Engineer: The target is an LRR 5 domain containing protein from Cucujiformia.

Target sequence: MLLKLGAIQIHNGFQFSLNKLDLSGTENAPVAVQDVRRFRNLRVLSLSRLSQQILSVEDFLEFGTDLEELKITFGHLQIIKNNAFKHVHGLKKLQLSDNKINNIENNAFVDISHSLVSLKLFHAFSSSVQNFPTEAIKTLSNLEELDISNNEIKNMPDTSFHFLKKLKRLSIQDNIIEIVYKGTFQVIINFMLI

Starting antibody Fv: VH: EVQLQQSGTVLARPGASVKMSCKASGYTFTSHAMHWVKQRPGQGLEWIGTILPRYGETSYNQKFKGKAKLTAVTSASTAYMEVSSLTNEDSAVYYCTRANKKLGDAFDYWGQGTSVTVSS VL: DVLMTQTPLSLPVSLGDQASISCRSSQSLVLPDGTNYLEWYLQKPGQSPKLLIYKVSNRFSGVPDRFSGSGSGTDFTLKISRVEAEDLGVYYCFQHSFFYTFGGGTKLEIK

Folding the sequences together gives this model.
Amino acid sequence: MLLKLGAIQIHNGFQFSLNKLDLSGTENAPVAVQDVRRFRNLRVLSLSRLSQQILSVEDFLEFGTDLEELKITFGHLQIIKNNAFKHVHGLKKLQLSDNKINNIENNAFVDISHSLVSLKLFHAFSSSVQNFPTEAIKTLSNLEELDISNNEIKNMPDTSFHFLKKLKRLSIQDNIIEIVYKGTFQVIINFMLI
Amino acid sequence: EVQLQQSGTVLARPGASVKMSCKASGYTFTSHAMHWVKQRPGQGLEWIGTILPRYGETSYNQKFKGKAKLTAVTSASTAYMEVSSLTNEDSAVYYCTRANKKLGDAFDYWGQGTSVTVSS
Amino acid sequence: DVLMTQTPLSLPVSLGDQASISCRSSQSLVLPDGTNYLEWYLQKPGQSPKLLIYKVSNRFSGVPDRFSGSGSGTDFTLKISRVEAEDLGVYYCFQHSFFYTFGGGTKLEIK
């Protein structure tokens, strides 16, 4: 009894004992998020070179509820749809570095708003994205770390961090921010220089 | 001014490994992806892989997975590539180059190249 | 993965001529925001590649205005309005809308 994961065959039973998986897609054996859905005890998942452009709720169907860390890097993700993380609602750490994201829908993170403590969007956006994604980010009331550095962010509303009352580490360097309003950092209780 | 200074020419035996360096100066090393490119004599450019020095994340062309290993030492502003189990097909010039986000991640500065010759 | 096909493989010219180099991708490079991540590099003999054009049509700093890029989707063109001796070498297109792919190169050489 073998499970297929791209070009790799896995003996049935490993999907129940494995709690960390790091996998990269290939030209001949592309990997999509749902290809790993049978690993129900995963706590940490790292995927690179994914074949898909859109991340949506269907991608995480049948995932186990124990997932705490998700990295999706070096891909060409473009859109993070509303409720994309509904079935992985215990997620604590999310990294989407080095993608081509041009749209994070306003309710993309709503289902992990209580659980997410770290969001890394280092070099995550297409070069055309110049606005801080305020509506998506503001739902993350337990967020302690935000890295949105190395993008082309130009516009940050004065309410950008208003709802992030637990934020301790903020990285916004290597953007093209023109104006930082008086209220932008008002609610941050702890601030660590990066 | 931005400079990428690569380590010198390597003569190696089949089956050995070589680790080459790319020392960056004139910019914040952790703010740019570093890419590596192979060029065999008389042939075109072939993308090997990339590293994000800030977090050490890497991605490879499948052809080079297991063959090349990318690392970075942020305190030294230096990226490294190790090529293992060398064969004649690994004889090439290897370039490092940085991606510039302001140019849509185009490769704006290139190292001078490290020539590797595998004698058989 | 996206395949990049350059034509011609070799382009003999006389100095002062216009030159045109084609690059075709196996699938559209257009992202939802309209961006095509497509560059042109020139490698002169014995040198590292150098950036000429980024995002289809933007000249990199210091690149003469006789170089221009155009195209969208699957078909891209680099034009040199008046070829000079310093322009000789191998031209590569490169896409990174979907992973990373160089074209095979076009050698610009004197007739």

Analyst: All the structures and binding changes we discuss are predictions, not measurements.

Engineer: Numbering each chain sequentially, the first candidate swaps VH serine 31 to threonine. Is it a stronger or weaker binder than the starting parent?

Analyst: Neither, it is predicted to be about on par. Like serine, threonine in this CDR-H1 position rests against target Asp174 and hydrogen-bonds through its backbone to target Asn150, but the hydrogen bond to Asp174 goes. Elsewhere, target Lys100 loses a hydrogen bond to VL His96 and gains a salt bridge with VH Asp105. The changes may offset each other, and the parent stays.

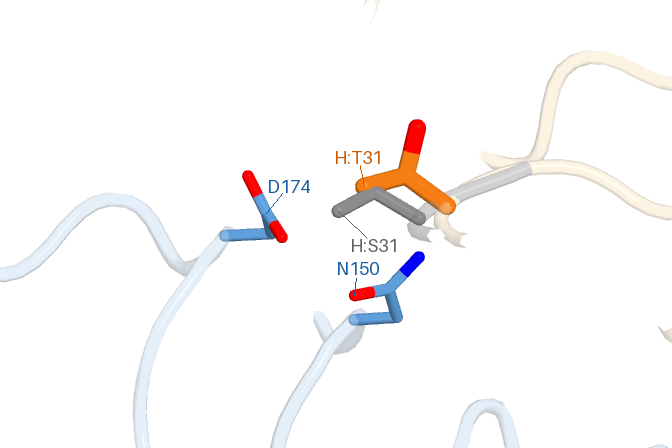
VH serine 31 to threonine beside target Asn150 and Asp174, with the old side chain gray, the new one orange and target residues blue. These views use one predicted model apiece and draw its polar contacts as dashes; the text follows the consensus of the predictions, so the two can differ.

Engineer: Does VH tyrosine 55 to tryptophan reduce affinity for the target?

Analyst: Yes, predicted affinity falls. In CDR-H2, Tyr55 lies against target Lys120 and Phe122 and hydrogen-bonds to target Asp147. Tryptophan is bulkier and lacks the hydroxyl, so it may not manage both jobs. That is an inference, since the candidate has no reliable modelled pose.

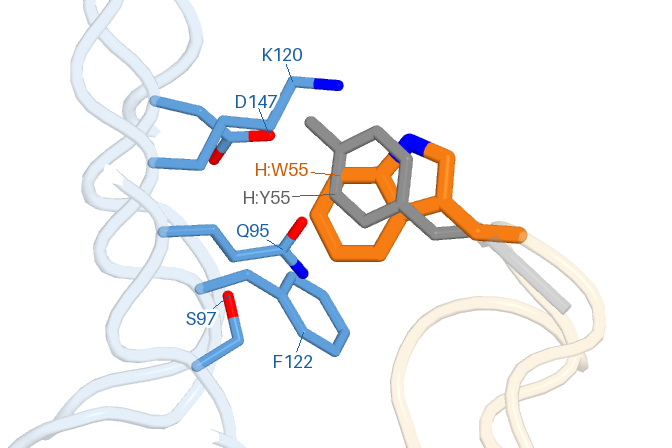
VH tyrosine 55 to tryptophan, with target Lys120, Phe122 and Asp147.

Engineer: Following VH lysine 101 to serine, VL threonine 35 to asparagine and VL phenylalanine 98 to glutamine, how does binding compare with the parent's?

Analyst: It is predicted to be worse. VH Lys101, in CDR-H3, lies along target His123, Asn150 and Glu152 and hydrogen-bonds to the backbone of target Phe125. VL Phe98, in CDR-L3, touches target Gln53 and His76, while VL Thr35 has no consistent contact. Losing a long chain or a ring could cost packing, but the new pose is uncertain and no single swap can be blamed.

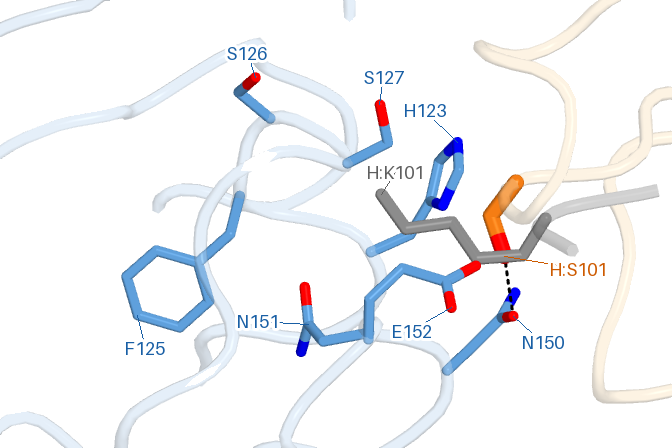
VH lysine 101 to serine, with target His123, Phe125, Asn150 and Glu152.

Engineer: Does the candidate with VH aspartate 105 to leucine lose affinity?

Analyst: Yes, affinity is predicted to drop. Asp105, in CDR-H3, hydrogen-bonds to target His123, which leucine's hydrocarbon side chain cannot do. The new contacts are unclear, but this spot probably prefers the charged, polar group.

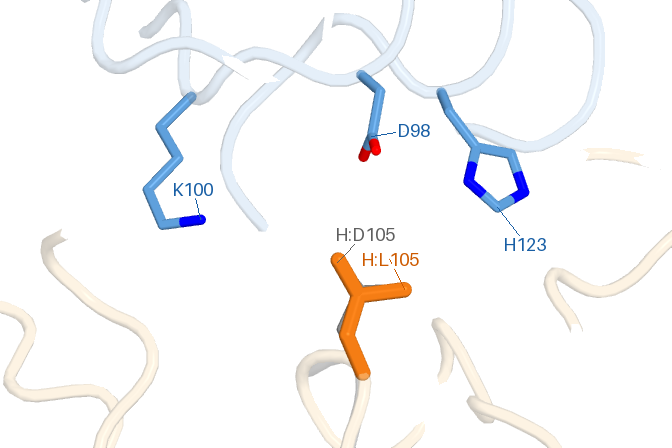
VH aspartate 105 to leucine, with target Asp98, Lys100 and His123.

Engineer: Take VH threonine 50 to alanine, VH threonine 58 to serine and VL leucine 31 to asparagine together. Does that candidate bind more tightly than the parent?

Analyst: No, predicted binding is essentially unchanged. In CDR-H2, Ala50 still meets target Phe74, and Ser58 only grazes it, as threonine does. In CDR-L1, Asn31 trades leucine's packing on target Gln78 for a hydrogen bond. VH Glu57 loses contact with that same Phe74. The set seems tolerated, but we keep the parent.

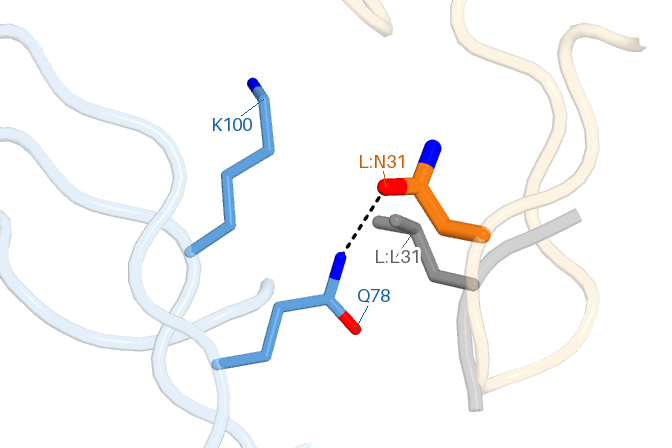
VL leucine 31 to asparagine, with target Gln78 and Lys100.

Engineer: Categorise VH serine 59 to arginine: affinity-enhancing, affinity-reducing or affinity-neutral.

Analyst: Affinity-reducing, by prediction. Ser59 is a small CDR-H2 residue set against target Phe74. Arginine may crowd that ring or bring positive charge too near target Arg49, though the pose is too uncertain to tell.

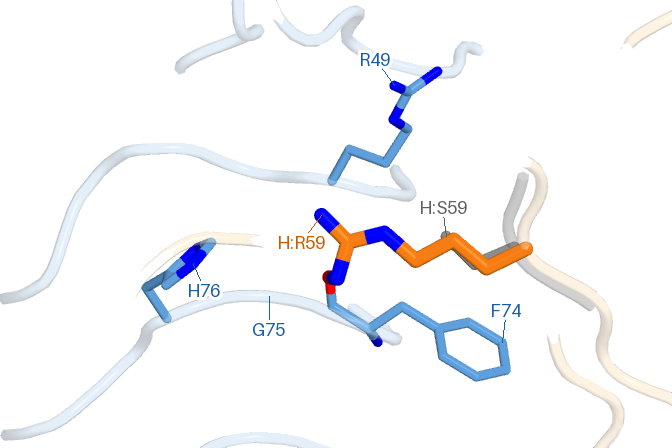
VH serine 59 to arginine, with target Arg49, Phe74 and His76.

Engineer: Is the candidate with VH threonine 58 to tyrosine a stronger or weaker binder than the parent?

Analyst: Neither, its computed binding is about level. Both side chains merely brush target Phe74. With serine also tolerated in the earlier combination, this position probably contributes little through its side chain. The starting design remains the parent.

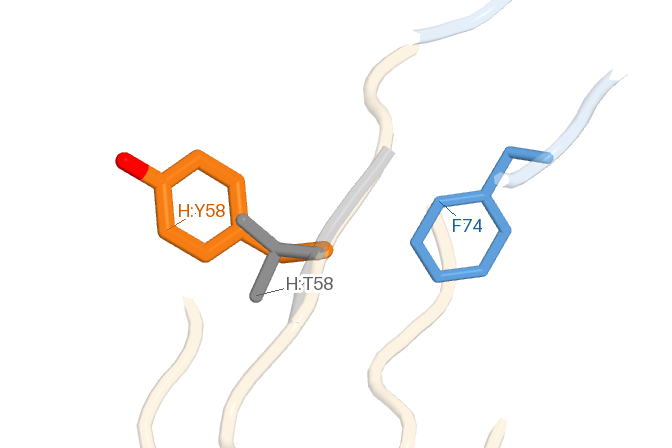
VH threonine 58 to tyrosine, with target Phe74.

Engineer: Does VH alanine 33 to histidine reduce affinity?

Analyst: No, it raises predicted affinity. Ala33, in CDR-H1, makes no lasting contact, whereas histidine hydrogen-bonds to target Asp98 and packs against target His123. A polar ring seems to suit this gap, offering both a donor for the carboxylate and a surface to pack with. VH Leu52 loses target Phe74, and VH Arg54 loses target Phe122 and Ser171, but the gain apparently outweighs that. This candidate becomes the parent.

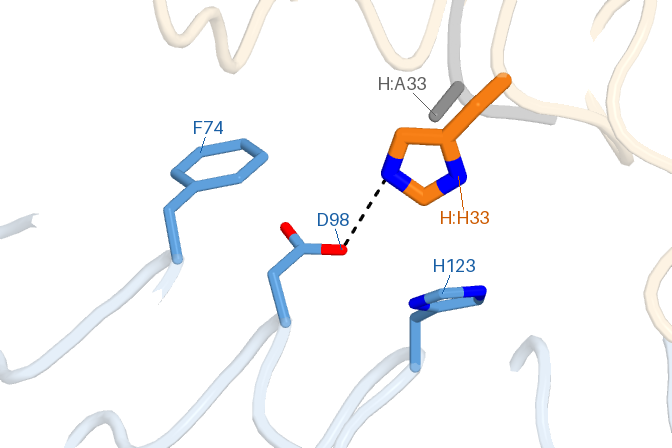
VH alanine 33 to histidine, with target Phe74, Asp98 and His123.

Engineer: Following VH aspartate 105 to asparagine, how does binding compare with the new parent's?

Analyst: It is predicted to be far worse. In this parent, Asp105 both hydrogen-bonds to target His123 and packs against it. Asparagine has nearly the same shape but is neutral, which suggests that the charge matters. No dependable pose is available to confirm that.

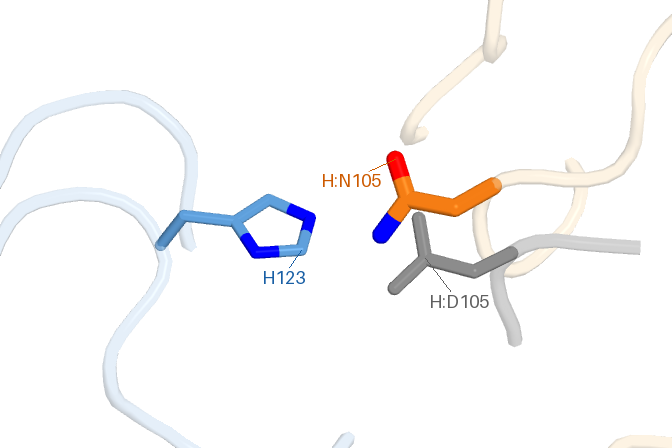
VH aspartate 105 to asparagine, with target His123.

Engineer: Does the candidate with VH lysine 101 to tyrosine lose affinity?

Analyst: Yes, it loses predicted affinity. Lys101 runs past target His123, Asn150, Asn151 and Glu152 and donates a hydrogen bond to the backbone of target Phe125. A flexible, positive side chain plausibly suits this polar, acidic patch better than a rigid, neutral ring, although tyrosine's own placement is unresolved.

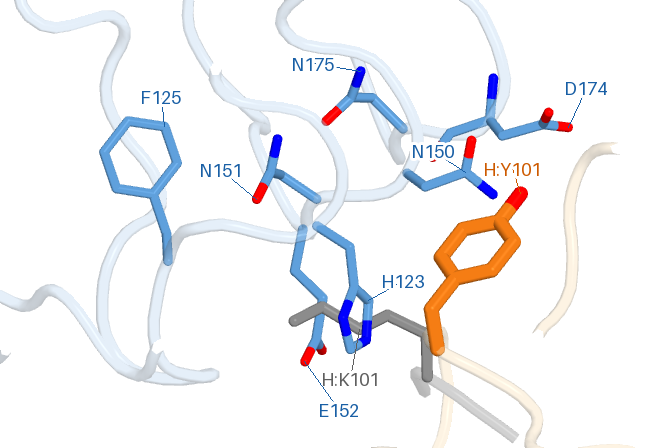
VH lysine 101 to tyrosine, with target His123, Phe125, Asn150, Asn151 and Glu152.

Engineer: With VH threonine 58 to proline, VH lysine 101 to glycine and VL serine 97 to aspartate, does the candidate bind more tightly?

Analyst: No, predicted binding is far weaker, and the complex cannot be placed with confidence. Glycine removes the whole VH Lys101 side chain. VH Thr58 only skims target Phe74, but proline could distort its backbone. VL Ser97, in CDR-L3, lightly touches target His76 and Lys100, and aspartate adds a charge there. Losing lysine fits the earlier results, yet any of these swaps could contribute.

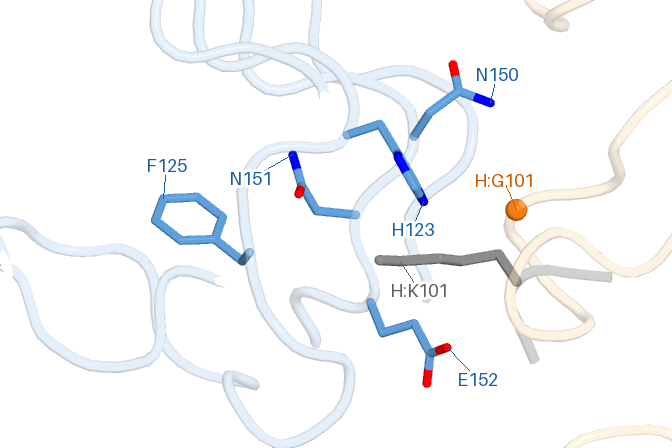
VH lysine 101 to glycine, with target His123, Phe125, Asn150, Asn151 and Glu152.

Engineer: How would you categorise VH aspartate 105 to tyrosine: enhancing, reducing or neutral?

Analyst: Strongly affinity-reducing in the prediction. A large neutral ring replaces the compact carboxylate that bonds to target His123. Its pose is unclear and crowding is possible, but lost charge is what it shares with leucine and asparagine.

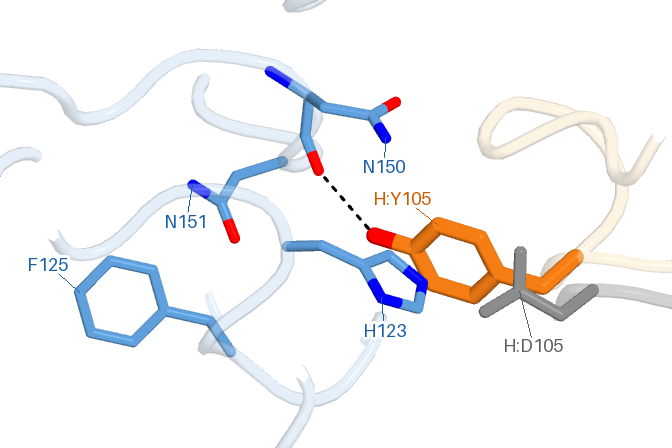
VH aspartate 105 to tyrosine, with target His123, Phe125, Asn150 and Asn151.

Engineer: Now that the parent carries VH His33, does VH tyrosine 55 to tryptophan give a stronger or weaker binder?

Analyst: Much weaker, as predicted here. Tyr55 still packs on target Phe122 and hydrogen-bonds to target Asp147, and tryptophan again yields no trustworthy pose. A loss in both backgrounds suggests that the site needs tyrosine's size, its hydroxyl or both.

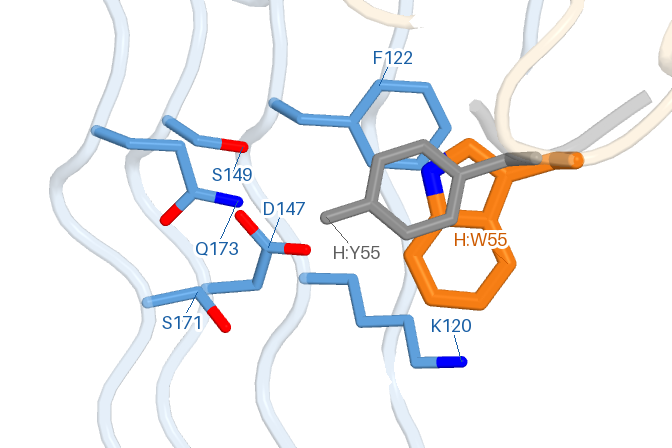
VH tyrosine 55 to tryptophan, with target Lys120, Phe122 and Asp147.

Engineer: Does VH aspartate 105 to glutamine reduce affinity?

Analyst: Yes, predicted affinity falls sharply. Glutamine can form hydrogen bonds, but it is longer than aspartate and uncharged, and its position is uncertain. As with asparagine, polarity alone seems insufficient beside target His123.

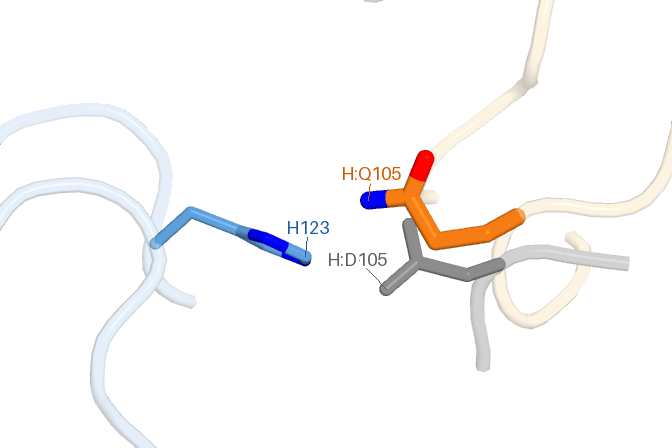
VH aspartate 105 to glutamine, with target His123.

Engineer: Following VH glycine 104 to serine, how does the candidate compare with the parent?

Analyst: It is predicted to bind better. Gly104, in CDR-H3, has no steady partner, while serine hydrogen-bonds to target Glu152. VH Lys101 meanwhile loses its contacts with that glutamate and with the backbone of target Phe125. The gain may come from the added hydroxyl or from a less flexible loop. This is the new parent.

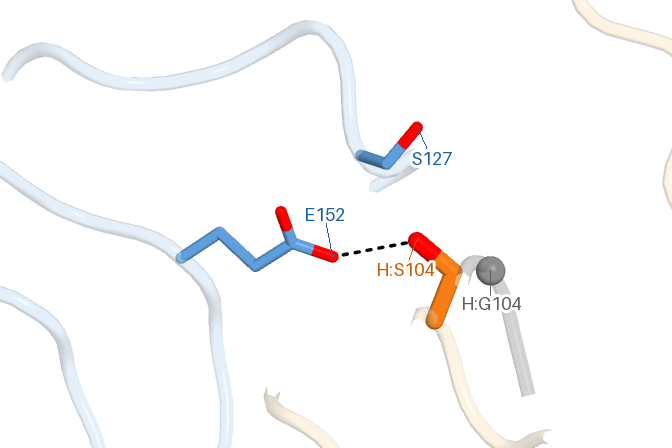
VH glycine 104 to serine, with target Ser127 and Glu152.

Engineer: Combine VL proline 32 to valine, VL phenylalanine 60 to alanine and VL histidine 96 to asparagine. Does that candidate lose affinity?

Analyst: No, it makes a large predicted gain. In CDR-L1, Pro32 touches only target Gln78. Val32 packs against target Gln53, Gln78 and Ile79, and its backbone hydrogen-bonds to that Gln53. Valine supplies a branched hydrophobic surface and a backbone NH that proline lacks. In CDR-L3, Asn96 keeps histidine's backbone bond to target Lys100, and position 60, in CDR-L2, has no regular contact before or after.

Contacts shift in VH too. Ser104 switches its hydrogen bond from target Glu152 to Ser127, and Lys101 regains that glutamate. Tyr55 packs less on target Asp147, Asp105 packs less on target His123, and Glu57 comes near the like charge of target Asp98. VL Val32 is a plausible contributor, but no candidate isolates it. All three swaps pass into the parent.

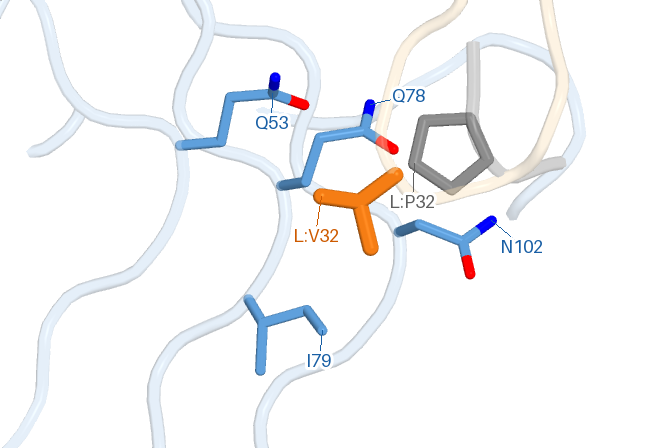
VL proline 32 to valine, with target Gln53, Gln78, Ile79 and Asn102.

Engineer: With VH arginine 54 to asparagine, does the candidate bind more tightly than that parent?

Analyst: No, modelled binding hardly changes. Arg54, in CDR-H2, forms a salt bridge with target Asp147 in the starting design, but by now it only leans on target Gln173. Asparagine gives up that contact at little apparent cost, and the parent stays.

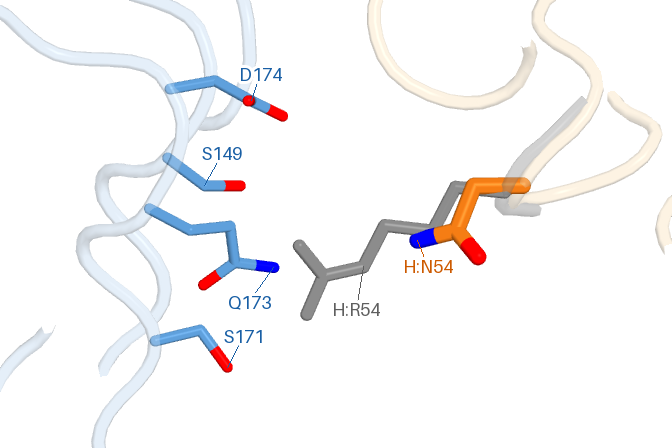
VH arginine 54 to asparagine, with target Ser149, Ser171, Gln173 and Asp174.

Engineer: Which design is best overall?

Analyst: The current parent, carrying VH His33 and Ser104 with VL Val32, Ala60 and Asn96. It is predicted to bind far better than the start, with a confidently modelled interface.

Final sequence: VH: EVQLQQSGTVLARPGASVKMSCKASGYTFTSHHMHWVKQRPGQGLEWIGTILPRYGETSYNQKFKGKAKLTAVTSASTAYMEVSSLTNEDSAVYYCTRANKKLSDAFDYWGQGTSVTVSS VL: DVLMTQTPLSLPVSLGDQASISCRSSQSLVLVDGTNYLEWYLQKPGQSPKLLIYKVSNRASGVPDRFSGSGSGTDFTLKISRVEAEDLGVYYCFQNSFFYTFGGGTKLEIK

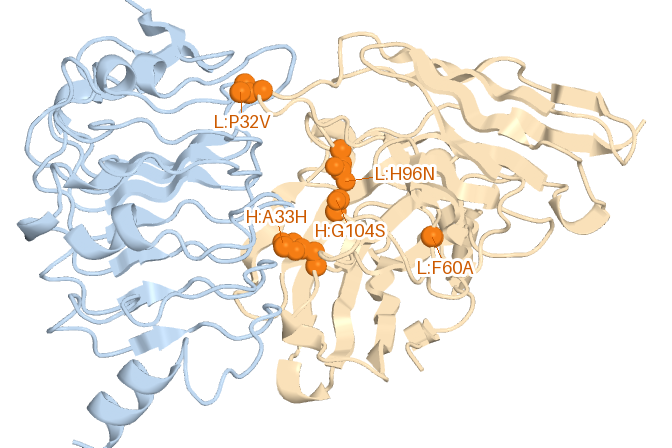
The whole final complex, with the target pale blue, the binder pale orange and side chains that differ from the start as orange spheres.

Engineer: What does this target want from a binder?

Analyst: The predictions favor a polar cluster around target His123: a compact negative charge at VH Asp105, a long positive side chain at VH Lys101, and a hydrogen-bonding ring at VH His33 that also reaches target Asp98. A small hydroxyl at VH 104 helps, though its partner varies. They also favor VH Tyr55 spanning target Phe122 and Asp147, and a small residue at VH 59 against target Phe74. In VL, they favor Val32 against target Gln53, Gln78 and Ile79, with credit shared with Ala60 and Asn96.

VH 31, 54 and 58 look more forgiving, though proline at 58 appears only in a much weaker predicted binder. The predictions argue against neutral replacements for VH Asp105, giving up VH Lys101, tryptophan at VH 55 and arginine at VH 59.